# Designing a minibinder for a Poribacteria cupin

The target was a cupin type-2 domain-containing protein from a Poribacteria bacterium.

Target sequence: MTFGTVYINPGQANPRHMHPNCEEIIYILSGRCDHQLGDEWHALEAGMMLRIPRGVDHCARNTGWDAVRMIIAYSAPDRETIFYDD

Starting binder: MHMIEIIVSEKEADKLLERMKRRGLPDLVASINPVFPDGKAEIEFFLGSRRFFRRVKKFIREEGVKIEKIRDNN

Folding the sequences together gives this model.
Amino acid sequence: MTFGTVYINPGQANPRHMHPNCEEIIYILSGRCDHQLGDEWHALEAGMMLRIPRGVDHCARNTGWDAVRMIIAYSAPDRETIFYDD
Amino acid sequence: MHMIEIIVSEKEADKLLERMKRRGLPDLVASINPVFPDGKAEIEFFLGSRRFFRRVKKFIREEGVKIEKIRDNN
């Protein structure tokens, strides 16, 4: 199990990626974002959570005025990350 | 994609990020993950442009922090 945080400034996004060996749960501590989950987009704000199944591509885009902070839990201690490089 | 990875103590991670914020460093995306067993955190910085990448890299080196990995491709 891995536990961490993510910090995204306004107007920014992390790269689209997936984790082939684990699922992920995110919890929004502050700010708001549009979070990709496969073909879907979810508007998230502080207090909301999202489960990302293993192998599903995802990224978070900060659509707000303040930094987005989130807590991340991965179901594996050795998470692998595959980026979609175009 | 422009990425920098560092490993610092959790306490140093908070101080480093606060210093970056006070200096108005450009658009920052960071992932912070604990590295067991020694209480350190892995920080991955994802930077949207080469200009921002260079500024963050310079700042990290000026703080005396070892850079563990760099990925610098477009």
């Amino acid at each position: 199990m891995t536990f961490g945080t993510v910090y995204i400034n306004p107007g920014q996004a992390n790269p689209r990626h997936m984790h082939p060996n684990c699922e992920e749960i995110i919890y929004i501590l502050s700010g708001r974002c549009d979070h990709q989950l496969g073909d879907e987009w979810h508007a998230l704000e502080a207090g909301m959570m999202l489960r990302i199944p293993r192998g599903v591509d995802h990224c978070a885009r900060n659509t707000g005025w303040d930094a987005v902070r989130m807590i991340i839990a991965y179901s594996a201690p050795d998470r692998e990350t595959i980026f979609y490089d175009d | 994609m422009h990425m920098i990875e560092i490993i610092v103590s959790e306490k140093e991670a908070d101080k480093l990020l606060e210093r970056m914020k006070r200096r108005g460093l450009p658009d920052l995306v960071a992932s912070i993950n604990p590295v067991f067993p020694d209480g350190k955190a892995e920080i991955e910085f994802f930077l949207g442009s080469r200009r921002f990448f260079r500024r963050v890299k310079k700042f990290i080196r000026e703080e005396g922090v070892k850079i563990e990995k760099i990925r610098d491709n477009n």

Every structure here was predicted, and every verdict on binding was computed from those models rather than measured.

## 1. K21N

The first candidate carried the swap K21N in the binder's first helix, where the lysine had only grazed target Y7. The result was a large predicted gain, and it became the incumbent.

N21 hydrogen-bonded to target Y7 and N9. Binder L17 now packed on that tyrosine, the backbone of binder P26 bonded to target N9, and binder D14 formed a salt bridge with target R69. The short amide probably let the helix settle against the target.

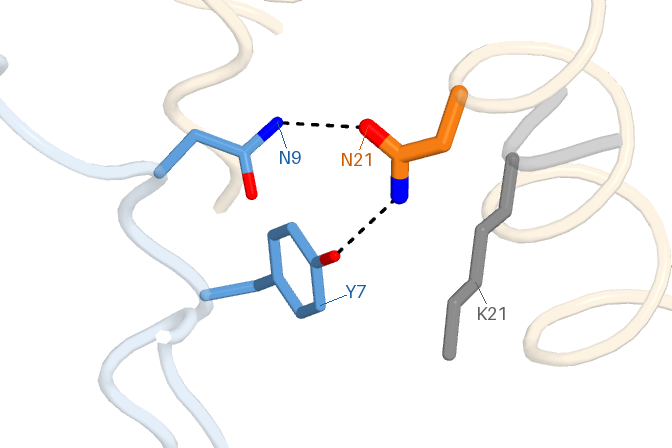
Binder swap K21N beside target Y7 and N9, with the old side chain gray, the new one orange and target residues blue. Each close-up shows one of several predicted models, with close polar atoms joined by dashes; the discussion ignores those that don't recur across predictions.

## 2. M1L+P34N

Binder M1, on strand 1, had rested against target P15 and F83, while P34, on strand 2, had brushed target F3. Predicted affinity was far lower.

The model could not place this binder reliably, so neither swap could be singled out.

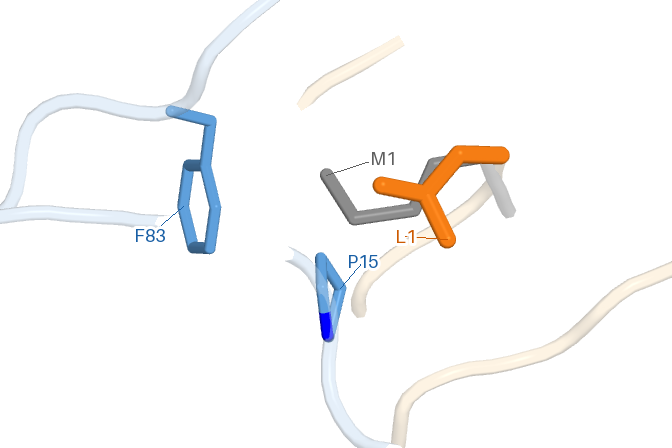
Binder swap M1L near target P15 and F83.

## 3. I32M

On binder strand 2, I32 had paired with target T5, backbone to backbone. Its replacement came out far behind in the prediction.

No dependable pose emerged. Methionine can make the same backbone bond, so the branched isoleucine may have mattered for holding the strand in shape.

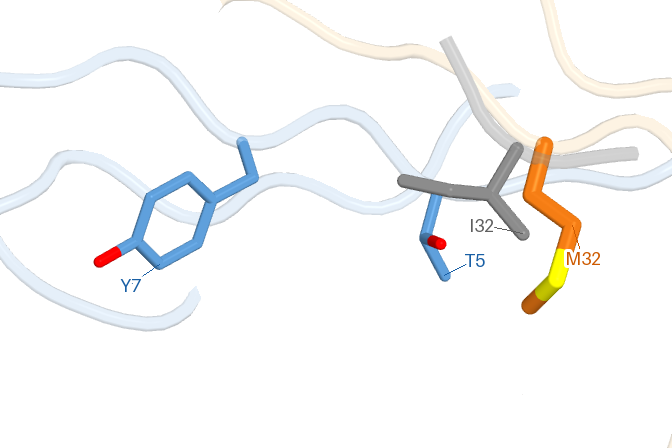
Binder swap I32M near target T5 and Y7.

## 4. V29A+N33L

Both swaps fell on binder strand 2. V29 had nestled against target I8, Q12, A13 and N14, and N33 had hydrogen-bonded to target R79. The predicted effect was strongly negative.

A29 reached only target I8, and L33 packed on target G4 and I72. Binder N21 lost both its hydrogen bonds, and D14 its salt bridge. New contacts, including a bridge from binder E42 to target R79, apparently could not compensate.

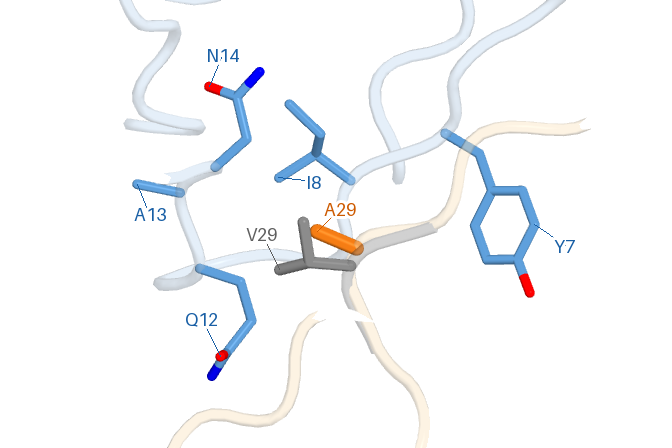
Binder swap V29A with target Y7, I8, Q12, A13 and N14.

## 5. L17Y+L28F

Binder L17, on the helix, and L28, on strand 2, had both leaned on target Y7, and L28 had also paired with the backbone of target N9. This candidate was predicted to bind much worse.

Its placement was uncertain. Added bulk may have crowded the target's tyrosine, though this candidate alone could not show which swap mattered.

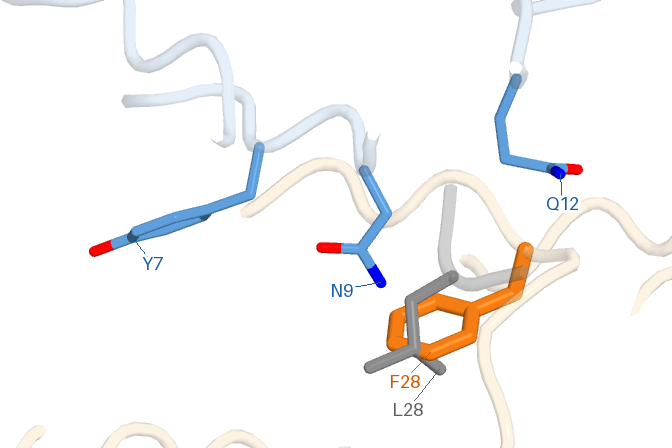
Binder swap L28F near target Y7, N9 and Q12.

## 6. V29I

Here a single carbon was added to binder V29, the valine against target I8, Q12, A13 and N14. A large predicted loss followed.

The model found no convincing pose. Since alanine had covered less of this patch, valine may have been close to the size the site allowed.

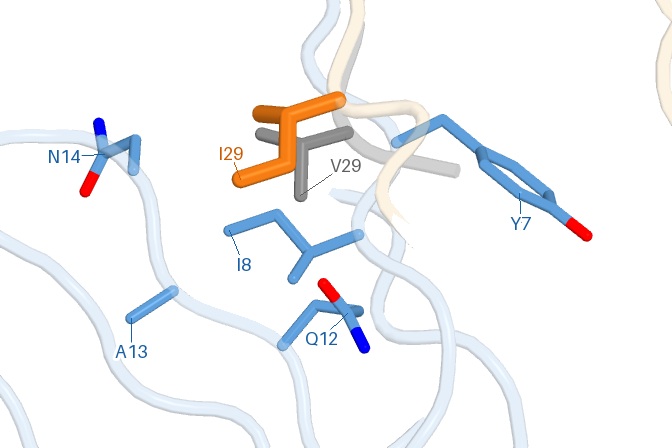
Binder swap V29I with target Y7, I8, Q12, A13 and N14.

## 7. A30I+F46A

Binder A30 had paired with the backbone of target Y7, and F46, on strand 3, had covered target P15 and F83. Together, the swaps made predicted affinity much lower.

The binding arrangement was unresolved. Crowding at position 30 and the missing ring at 46 were both plausible causes.

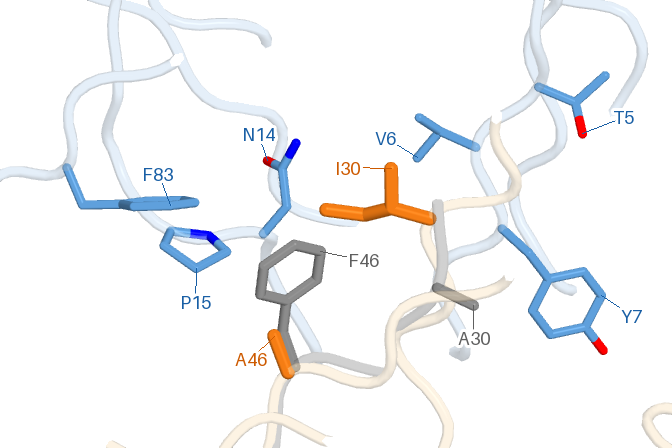
Binder swaps A30I+F46A, overlaid on the earlier design's pose, with target T5, V6, Y7, N14, P15 and F83.

## 8. A30L+F46G

The same binder positions changed again: the alanine paired with target Y7, and the phenylalanine on target P15 and F83. The candidate fell well behind in the prediction.

Again there was no trustworthy pose. Glycine may also have loosened strand 3, but the two effects could not be separated.

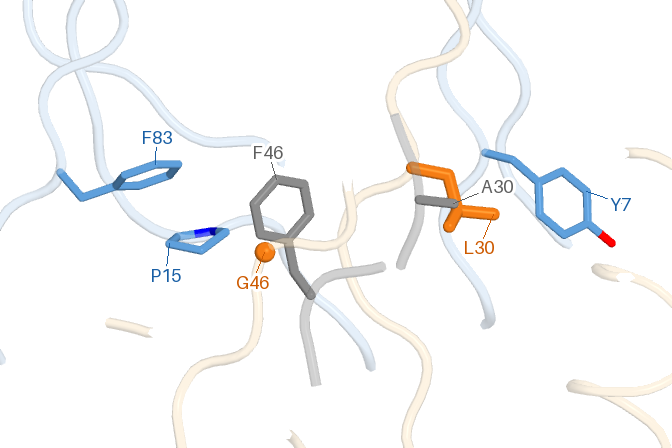
Binder swaps A30L+F46G near target Y7, P15 and F83.

## 9. L28F

This time L28F came alone, replacing the binder leucine that packed on target Y7 and paired with target N9. Predicted affinity was higher, and the candidate became the incumbent.

F28 kept both contacts, although the bridge from binder D14 to target R69 disappeared. The ring probably offered the tyrosine a broader surface. In hindsight, candidate 5 likely suffered from L17Y, alone or in combination.

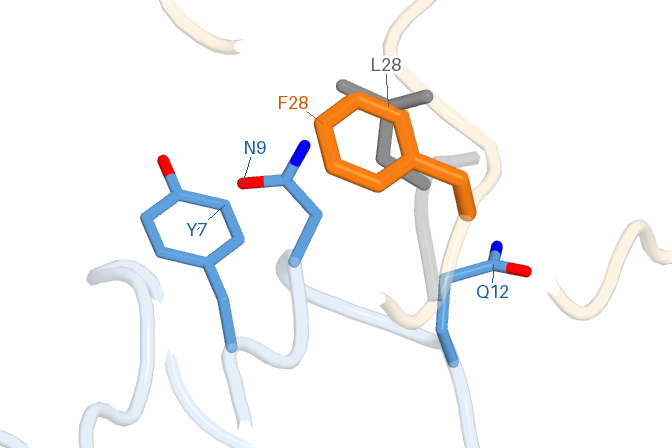
Binder swap L28F with target Y7, N9 and Q12.

## 10. M1F+P26N

Binder M1 had lain on target P15 and F83, and loop residue P26 had bonded to target N9 through its backbone. The predicted effect was positive, so both swaps were carried forward.

F1 and N26 kept the same partners. An aromatic ring may suit a proline and phenylalanine surface, and asparagine may relax the loop, but the contacts did not reveal which helped.

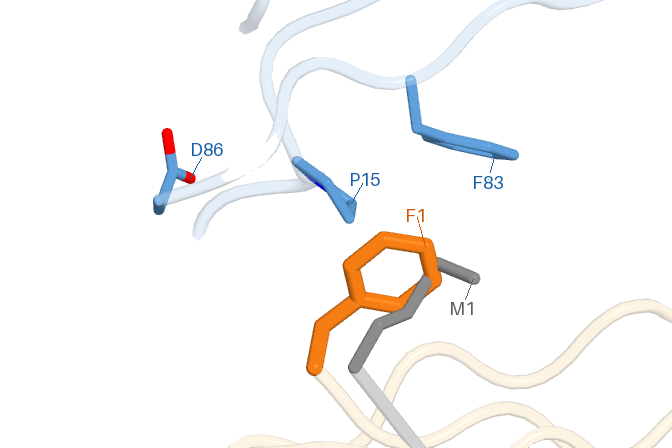
Binder swap M1F near target P15, F83 and D86.

## 11. F1M+F28G

Two binder rings were removed: F1, on target P15 and F83, and F28, which packed on target Y7 and paired with target N9. The prediction showed a heavy loss.

M1 kept its partners, and G28 still bonded to target N9 but no longer packed on Y7. Binder L17 and N21 lost their contacts too. Although binder I32 now touched the tyrosine and the E42 bridge returned, the helix appeared to have lost its hold.

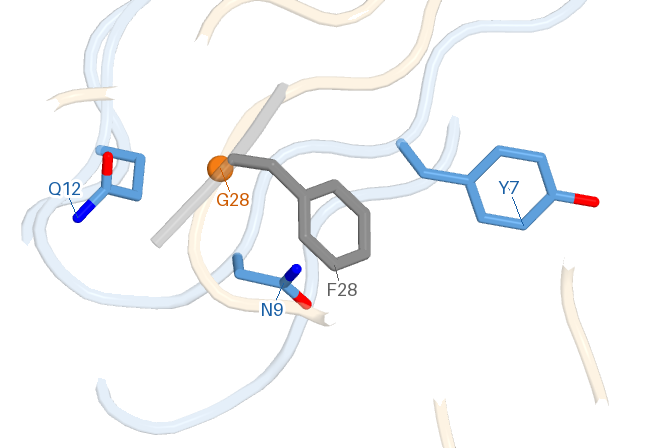
Binder swap F28G with target Y7, N9 and Q12.

## 12. A30R

Arginine replaced binder A30, the backbone partner of target Y7. This binder was predicted to bind far worse.

R30 kept the pairing and packed on the tyrosine itself. Binder D27 gained a hydrogen bond to target Q12, and E42 bridged to target R79, but binder L17 and N21 lost their contacts. The long side chain probably took the space the helix needed.

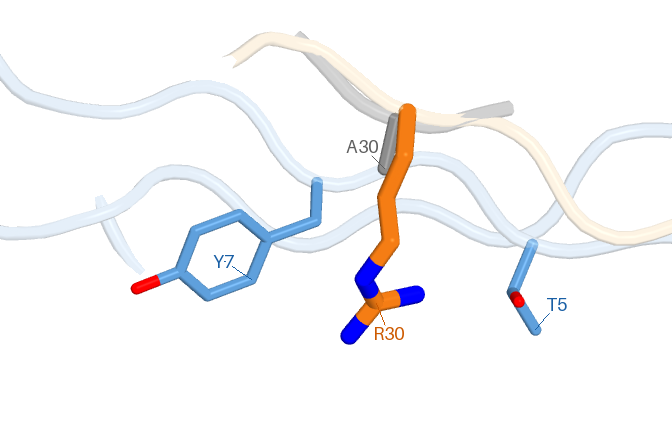
Binder swap A30R near target T5 and Y7.

## 13. A30Y+R71M

Binder A30, paired with target Y7, changed along with R71, which had just skimmed target F83 from strand 4. The predicted effect was sharply negative.

Y30 packed on target Y7, and M71 on target F83. The other gains and losses matched candidate 12, which suggested crowding at position 30 again, though R71M was never tested alone.

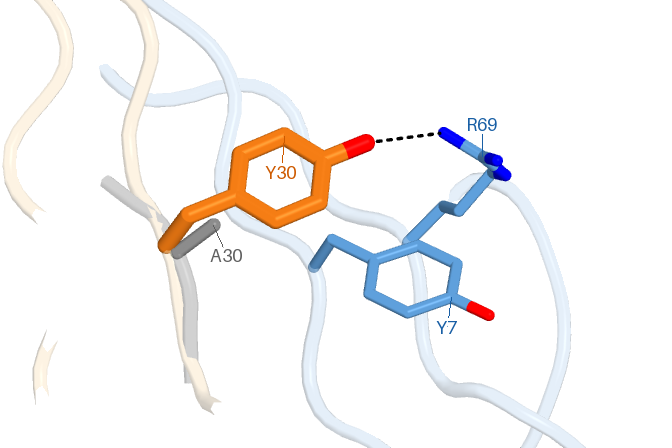
Binder swap A30Y near target Y7 and R69.

## 14. F1W+F28E

Binder F1 had sat on target P15 and F83, and F28 against target Y7 and N9. With these swaps, predicted affinity was far lower.

W1 kept its partners, but E28 only grazed target Q12. The pairing slipped by one residue, so that binder V29 met target N9 and binder S31 met target Y7, and the L17 and N21 contacts vanished. A charge may have been a poor substitute for the ring, though tryptophan's share was unknown.

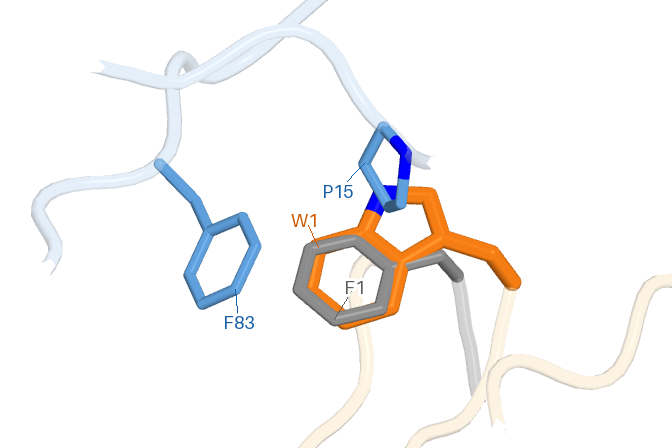
Binder swap F1W beside target P15 and F83.

## 15. F1Y+L17E

These swaps made two greasy binder residues more polar: F1, on target P15 and F83, and L17, on target Y7. They brought a large predicted loss.

No pose was credible. Burying a glutamate would be costly, but the tyrosine's hydroxyl could also have contributed.

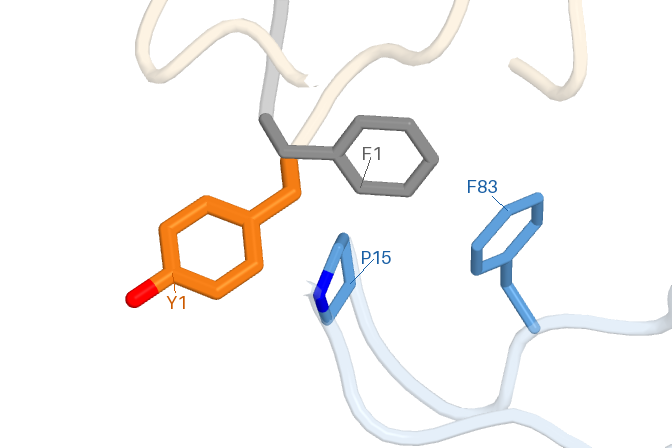
Binder swap F1Y beside target P15 and F83.

## 16. N33S

Binder N33, hydrogen-bonded to target R79, was shortened to serine. Predicted affinity was essentially unchanged, and the incumbent stayed.

S33 hardly reached the arginine, suggesting that this hydrogen bond contributed little.

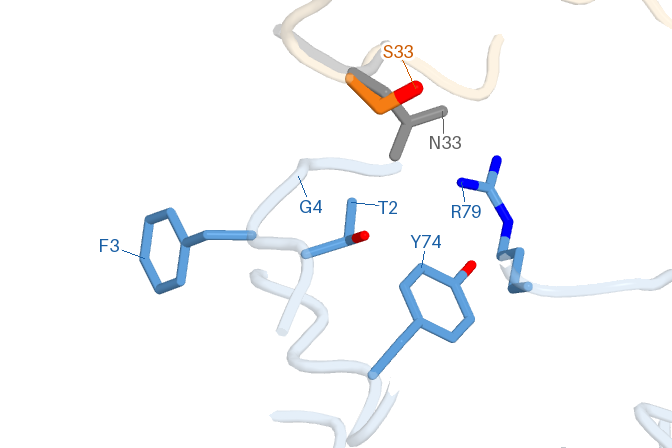
Binder swap N33S with target T2, F3, G4, Y74 and R79.

## 17. D27R+F36P

Both swaps lay in binder loops. D27 had packed on target Q12, while F36 had made no consistent contact. The candidate came out ahead in the prediction and became the incumbent.

R27 only brushed target Q12, and P36 still had no steady partner. The contacts did not explain the gain.

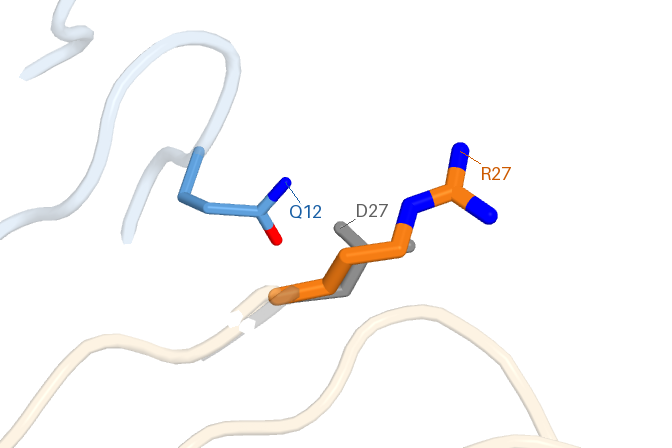
Binder swap D27R near target Q12.

## What the predictions favored

The best design was candidate 17, carrying M1F+K21N+P26N+D27R+L28F+F36P. Its modelled interface was confident, and it was predicted to bind far better than the start.

Final binder: FHMIEIIVSEKEADKLLERMNRRGLNRFVASINPVPPDGKAEIEFFLGSRRFFRRVKKFIREEGVKIEKIRDNN

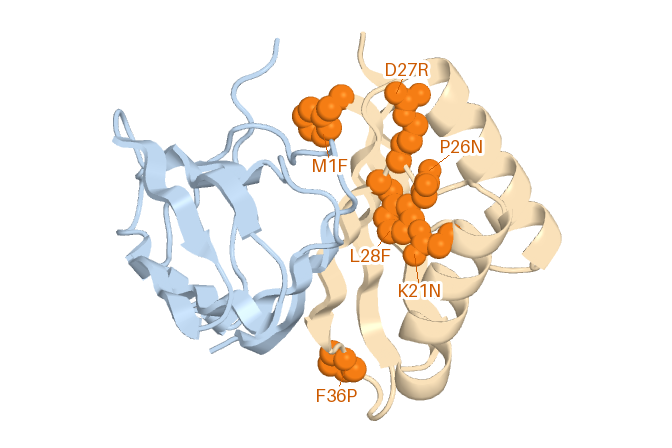
The final complex, with the target pale blue, the binder pale orange and side chains that differ from the start as orange spheres.

The predictions favored a binder strand paired along the target's, with binder F28, A30 and I32 meeting target N9, Y7 and T5. Around target Y7, they favored an aromatic ring at binder position 28, leucine at 17, a short amide at 21 and a small side chain at 30. Valine suited position 29, and isoleucine was preferred to methionine at 32.

Binder F1 and F46 covered target P15 and F83, though neither was tested alone. Binder E44 bridged to target R79 and binder R71 bonded to the backbone of target D85, while position 33 tolerated serine.

The changes to avoid, judging by the predictions, were bulk at binder position 30 and resizing at 29, and probably tyrosine or a charge at 17 and glycine or a charge at 28. Whenever a modelled pose lost the helix's contacts with target Y7 and N9, new contacts elsewhere failed to make up the predicted loss.